Our target is a small protein annotated as "Pathogenicity locus", from the Terrabacteria group. The site we are looking at is made of helical surface and an adjoining loop, and the binder is a nanobody of 116 residues.

Here is the target: MKSELTKIPGIGNNMAEHLIKAGYPTIESLKGKSPDDVYAADCAAQGVIVDRCALYCYRLALHYADHGGQLPPNKQNWWDWKG

And here is the starting nanobody: QLQLVESGGGLVQAGGSMRLSCAASGSISTDLMGWHRQAPGKQRELVAAILLDYTYYDDSVKGRFTISRDNTKNTVYLQMNSLKVEDTAVYYCARATRSDERYYYWGQGTQVTVSS

Predicted starting complex, target first:
């Protein structure tokens, strides 16, 4: 089964499973959340410090969730969310 | 040099309780700390983890096990209630810190045996 989370740019099946395990199974569940908190929850759920690029993906994902699927024109890819 | 020392394991009857401790030689306040277990012939599996105020529990232990941390004693605990025979395993404390290189530190393990 393919999660709705994979609609988010940069979120594939693996990252969607990370989010579900961390307690964020839907796009709705991401609304109003902090990317640092989501990243910390992911690390706890995985039992490892997850690659930093996951944090950048979560920054994008939370903006996506909070803005009806819209992203800034200059920040359409996860690597645009490093800074 | 960081060291992790587990204690508190032993033999317990099904339905009983036990608390494991993991003493670290240095500060753990910002580290990912976890408990893993390995039953004979099986792969080591994550049981519970804590990072800052975020906790995770494997579905098989939710509602029965509680991970906690005492930063002043640099110690992580696993409170295990309503123990089942299938909880029998060697329990390992683990620590990970963020750096340019990821580091995993493991204790020697402590045996937990649950008898019916």
């Amino acid at each position: 089964m393919k999660s709705e989370l994979t609609k988010i740019p940069g979120i594939g099946n693996n990252m969607a499973e990370h989010l579900i395990k961390a307690g964020y199974p839907t796009i709705e569940s991401l609304k109003g959340k902090s990317p640092d908190d989501v990243y910390a929850a992911d690390c706890a759920a995985q039992g490892v410090i997850v690659d930093r690029c996951a944090l950048y993906c979560y920054r994008l994902a939370l903006h996506y969730a909070d803005h009806g699927g819209q992203l800034p024109p200059n920040k359409q890819n996860w690597w645009d969310w490093k800074g | 040099q960081l060291q992790l020392v587990e204690s508190g394991g032993g033999l317990v009857q099904a339905g009983g309780s036990m608390r494991l401790s993991c003493a670290a030689s240095g500060s753990i306040s910002t580290d990912l700390m976890g408990w893993h277990r390995q039953a004979p012939g099986k792969q080591r599996e994550l049981v519970a983890a804590i990072l800052l105020d975020y906790t995770y529990y494997d579905d098989s232990v939710k509602g029965r096990f509680t991970i906690s941390r005492d930063n002043t004693k640099n110690t992580v605990y696993l409170q295990m209630n309503s123990l089942k025979v299938e909880d029998t395993a060697v329990y390992y404390c683990a620590r990970a810190t963020r750096s340019d290189e990821r580091y995993y530190y493991w204790g020697q393990g402590t045996q937990v045996t649950v008898s019916s």

Numbering runs sequentially along each chain, so these are not standard antibody numbers. Every structure I describe, and every rise, fall or lack of change in binding, is a computational estimate rather than a measurement.

The site includes target D36, D37, Y39, A40, A41, C43 and A44 on a helix, then G47, V48 and I49 in the loop, with R52 and L55 beyond. Each trial alters the best nanobody so far, which I'll call the incumbent.

We begin in CDR2, where Y to G at position 54 is a predicted gain for binding. The tyrosine hydrogen-bonds to target D37 and rests against A40 and A41, whereas glycine only grazes the helix. The nanobody now settles differently: its L51 reaches target Y39, and its L46 moves from target G47 to A44, while its L32 and A49 give up some contact. I infer that the ring, despite its own attractive contacts, holds the binder in a poorer position. This variant becomes the incumbent.

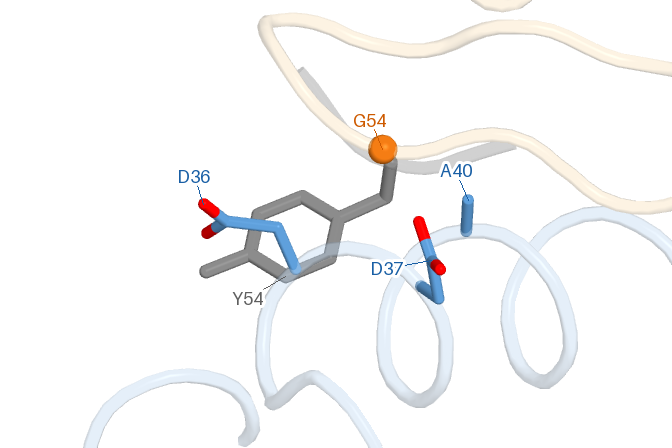
Y to G at position 54, with the old binder laid onto the new pose, the old side chain gray, the new residue orange, and target D36, D37 and A40 blue. The close-ups each come from a single predicted structure, whose polar contacts are dashed; the text goes by what most predictions agree on, which may be fewer bonds.

With Y to L at position 56, predicted affinity is far lower than the incumbent's. The tyrosine covers target A41 and A44, and with leucine no reliable binding arrangement emerges. Alanines make a shallow surface, which a broad ring may cover better than a branched chain.

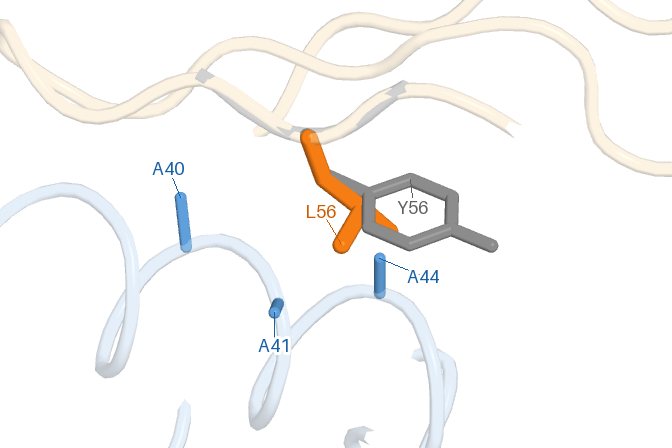
Y to L at position 56, laid onto the earlier pose, beside target A40, A41 and A44.

What G to Y at position 54 and A to L at position 96 do together, basically, is sharply reduce predicted binding. In the incumbent, G54 skims the target helix and A96 skims target G47 and I49. With both enlarged, the nanobody cannot be placed with confidence, and this trial cannot divide the blame.

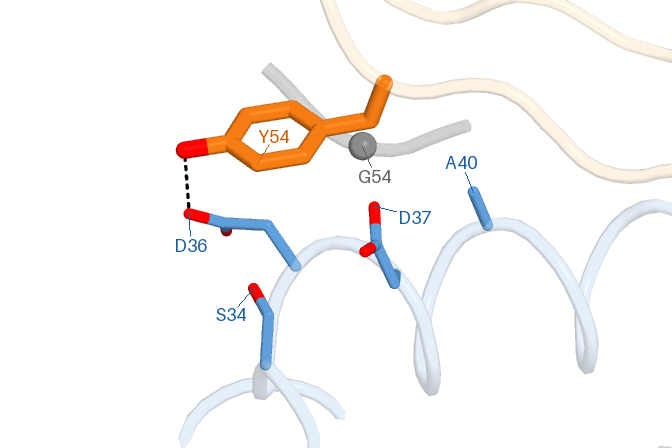
G to Y at position 54, with target S34, D36, D37 and A40.

With Y to M at position 56 and Y to H at position 104, modelled binding trails the incumbent's badly. The first tyrosine lies on target A41 and A44, the second on target G47, and without them the pose is uncertain. That fits a need for the ring at 56, though either substitution could be responsible.

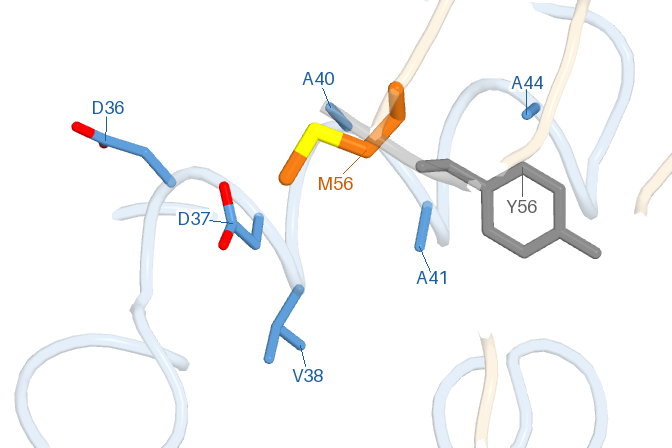
Y to M at position 56, with target helix residues including A40, A41 and A44.

If we put Y to W at position 104 into the incumbent, the target is expected to find it a much looser partner. This CDR3 tyrosine sits against target G47, and the tryptophan variant finds no dependable pose. Keeping an aromatic ring is not enough in this design, and the contacts don't say why.

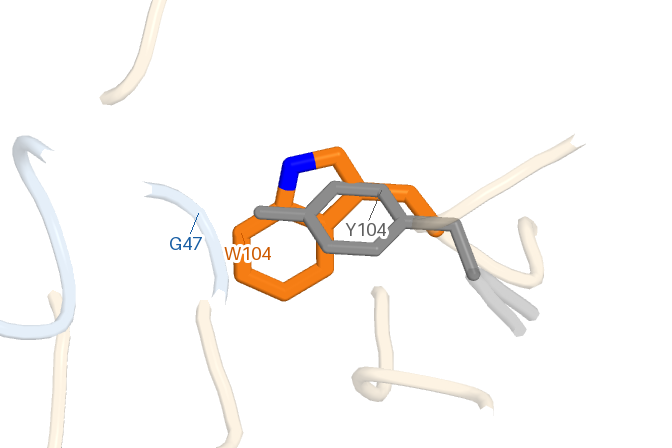
Y to W at position 104, laid onto the earlier pose, near target G47.

Make D to I at position 31, in CDR1, and binding is predicted to be compromised. Both side chains only brush target I49, so the added hydrophobicity buys no packing. Perhaps a polar residue simply suits this edge of the interface better.

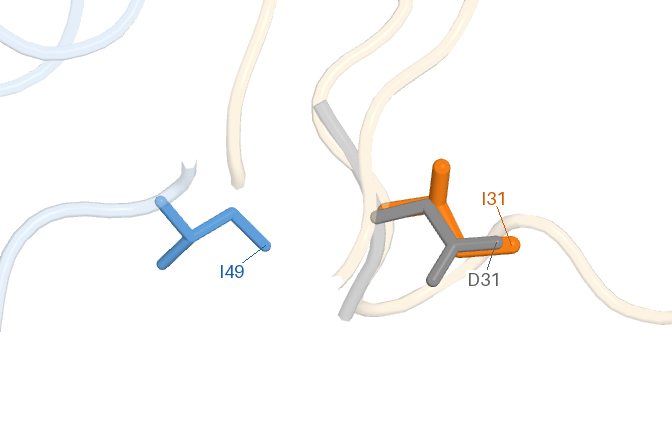
D to I at position 31, next to target I49.

L to Q at position 52, with T to K at position 55, is computed to be about binding-neutral. The glutamine loses leucine's faint contact with target R52, while the lysine keeps threonine's hydrogen bond to target D37. That bond comes from the binder's backbone, which presumably explains how it survives a new side chain. The incumbent stays.

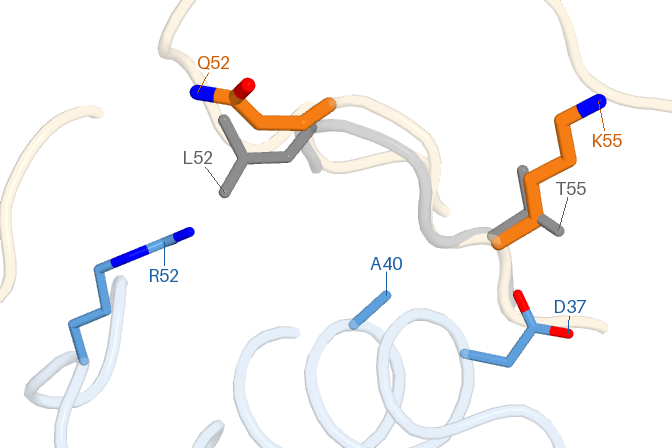
L to Q at position 52 and T to K at position 55, with target D37, A40 and R52.

For D to I at position 53, affinity appears far lower than the incumbent's in the prediction. Binder D53 lies close to target D36, so you might expect relief from removing a like charge. Instead, the binder has no convincing placement. The contacts don't explain this, though the aspartate may help shape the CDR2 turn.

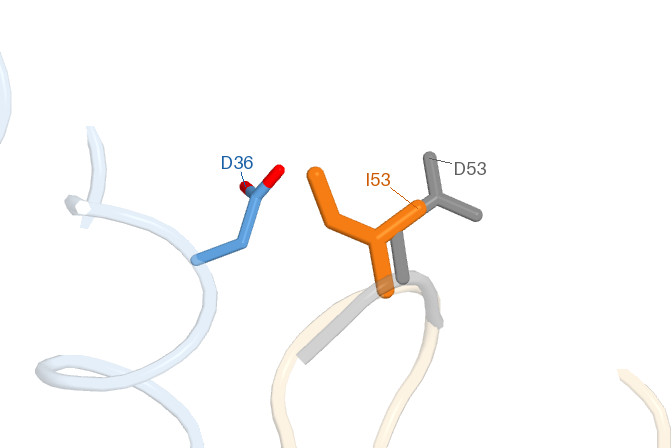
D to I at position 53, laid onto the earlier pose, near target D36.

What D to S at position 31 and L to F at position 51 do is leave predicted binding roughly as it is. Serine drops the light touch on target I49, phenylalanine meets target Y39, C43 and I49 just as leucine does, and binder R102 picks up target V48. Position 51 apparently accepts another hydrophobic shape, but the pair is not carried forward.

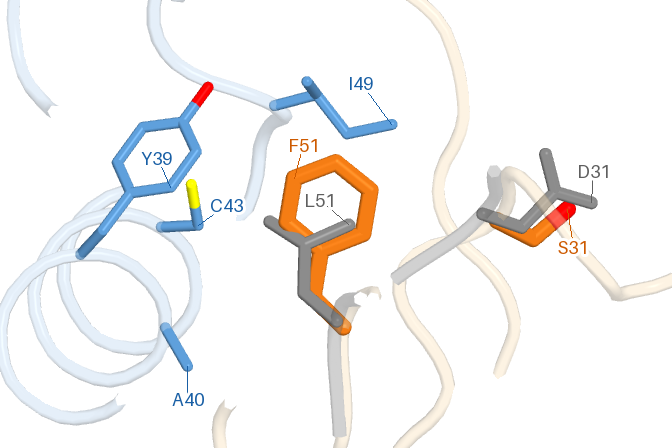
D to S at position 31 and L to F at position 51, with target Y39, A40, C43 and I49.

With T to D at position 97, in CDR3, computed binding falls behind the incumbent's. Either residue makes only glancing contact with target I49, so the contacts offer no clear cause. One possibility is that a charge is unwelcome beside that hydrophobic side chain.

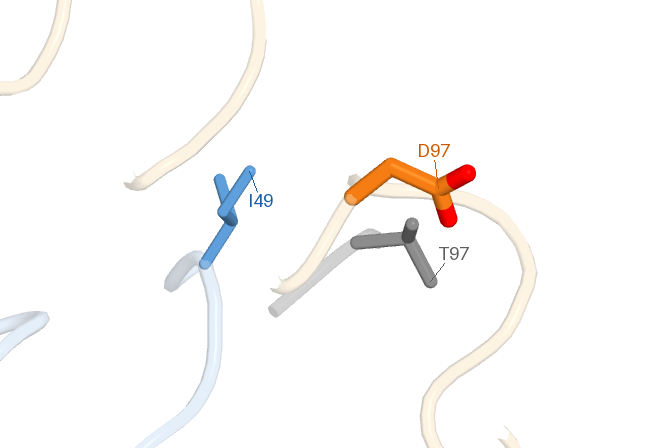
T to D at position 97, beside target I49.

If we introduce L to I at position 51, the target is predicted to find the nanobody a much tighter partner. Isoleucine keeps the contacts with target Y39, C43 and I49 and adds A40. Its neighbours engage too, with binder L52 now pressing on target R52 and binder Y56 reaching target A40. Leucine and isoleucine are the same size, so the likely explanation is shape: branching nearer the backbone seems to seat CDR2 more snugly. This is our new incumbent, carrying I51 and G54.

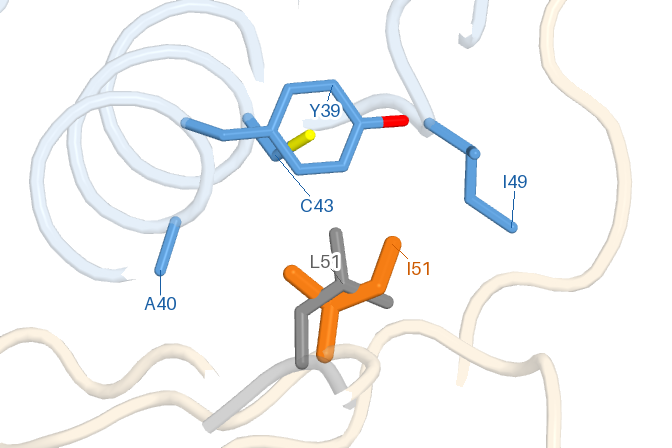
L to I at position 51, among target Y39, A40, C43 and I49.

Make Y to W at position 104 on this incumbent, and predicted binding is essentially untouched. Tyrosine leans on target G47 while tryptophan scarcely reaches it, and we keep the tyrosine. Recall that the same substitution is very costly with leucine at 51. A better seated CDR2 may make the binder less dependent on this contact.

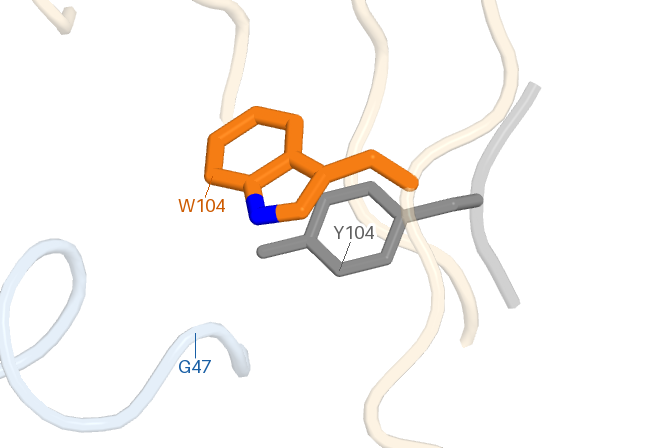
Y to W at position 104, near target G47.

D to F at position 31, with L to K at position 52, is a large predicted loss for binding. The incumbent's D31 grazes target I49 and its L52 rests on target R52, but the variant has no trustworthy pose. Lysine could repel the arginine, or phenylalanine could be unsuitable at 31, as isoleucine seems to be. We cannot separate the two.

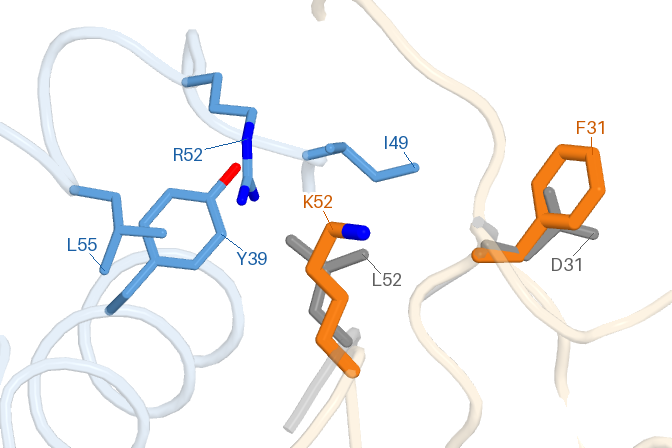
D to F at position 31 and L to K at position 52, with target Y39, I49, R52 and L55.

With I to W at position 51 and T to H at position 97, modelled affinity is far below the incumbent's. Binder I51 nestles between the target's helix and loop, and binder T97 just reaches target I49. After the substitutions, the docking is unresolved. Tryptophan may be too large for a space that takes phenylalanine, although the histidine could contribute.

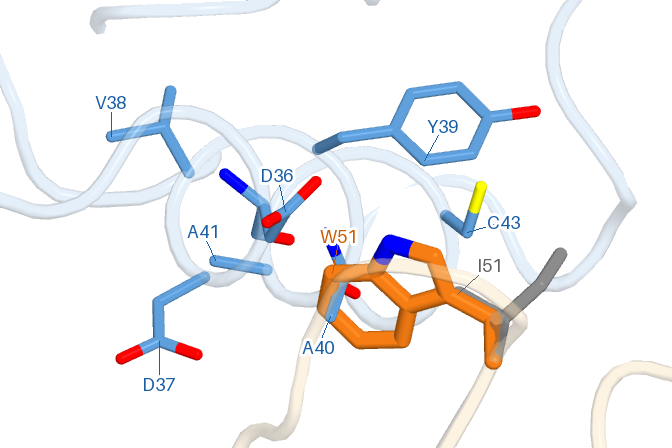
I to W at position 51, laid onto the earlier pose, with target residues including Y39, A40 and C43.

What G to Y at position 54 and R to P at position 102 do is greatly reduce predicted binding. The tyrosine recovers its hydrogen bond to target D37, but the nanobody shifts, and its I51 loses target Y39 and C43. Meanwhile, proline touches target I49, replacing arginine's contact with target G47 and its hydrogen bond to the backbone of target Q46. Either change could matter.

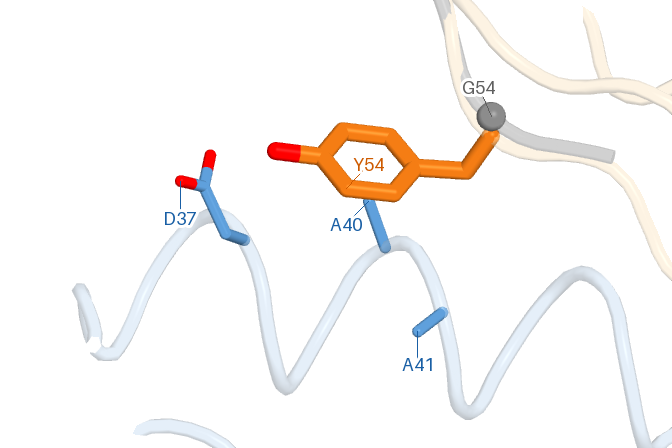
G to Y at position 54, with the old binder laid onto the new pose, beside target D37, A40 and A41.

With G to Y at position 54 alone, computed binding lags far behind the incumbent's, so the tyrosine is sufficient for a large loss. Where glycine hardly meets the helix, tyrosine bonds to target D37 and lies against A40. Again the pose moves, pulling binder I51 off target Y39 and C43, and binder L46 off target A44. The local hydrogen bond seems to cost more valuable hydrophobic packing.

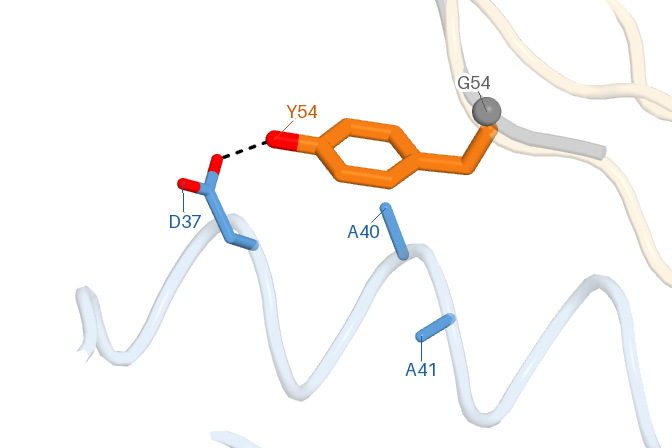
G to Y at position 54 alone, with the old binder laid onto the new pose, beside target D37, A40 and A41.

If we build in A to V at position 96 and E to G at position 101, the target is expected to find a tighter partner. Valine sits firmly against target I49, which alanine only brushes. Glycine comes lightly up to target V48, whereas glutamate has no lasting contact. Better packing, a more flexible CDR3 or the lost charge might each help, so the credit goes to the pair, and both are kept.

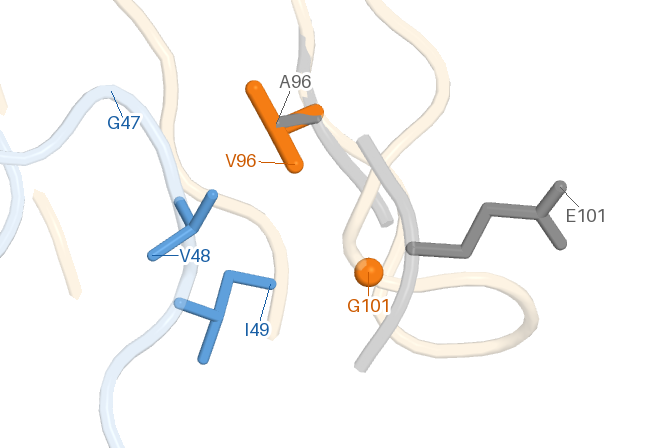
A to V at position 96 and E to G at position 101, with target G47, V48 and I49.

That gives us the best design overall. It carries I51, G54, V96 and G101, has a confidently modelled interface, and is predicted to bind far better than the starting nanobody.

Here is its sequence: QLQLVESGGGLVQAGGSMRLSCAASGSISTDLMGWHRQAPGKQRELVAAIILDGTYYDDSVKGRFTISRDNTKNTVYLQMNSLKVEDTAVYYCARVTRSDGRYYYWGQGTQVTVSS

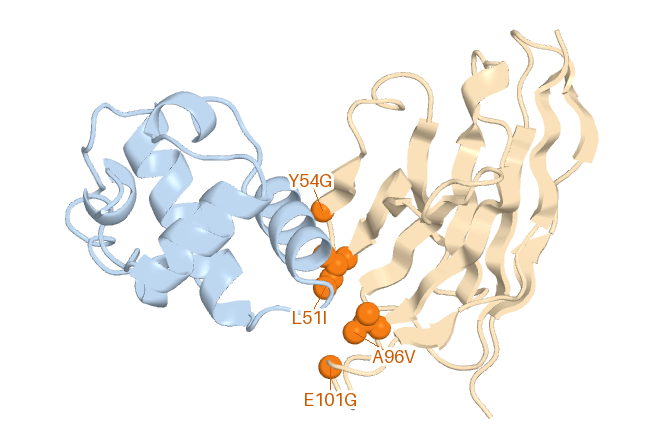
The whole final complex, with the target pale blue, the binder pale orange, and side chains that differ from the start as orange spheres.

So what does this target want from a binder? The predictions favor a close, largely hydrophobic fit led by CDR2. They favor isoleucine at 51, against target Y39, A40, C43 and I49, with glycine at 54 apparently letting it settle there. They favor tyrosine at 56, over the target's helical alanines, and keeping aspartate at 53 despite the nearby like charge. Position 55 bonds through its backbone and seems more tolerant. Around this core, binder leucines 32, 46 and 52 add packing, and valine at 96, tested together with glycine at 101, engages target I49.

The predictions argue against tyrosine at 54, leucine at 56, isoleucine at 31 or 53, and aspartate at 97, while tryptophan at 104 is neutral at best. Tryptophan at 51 and lysine at 52 are suspect, though each appears only in a pair. Above all, they favor side chains that let the whole nanobody sit well against the helix and loop, even at the price of a hydrogen bond.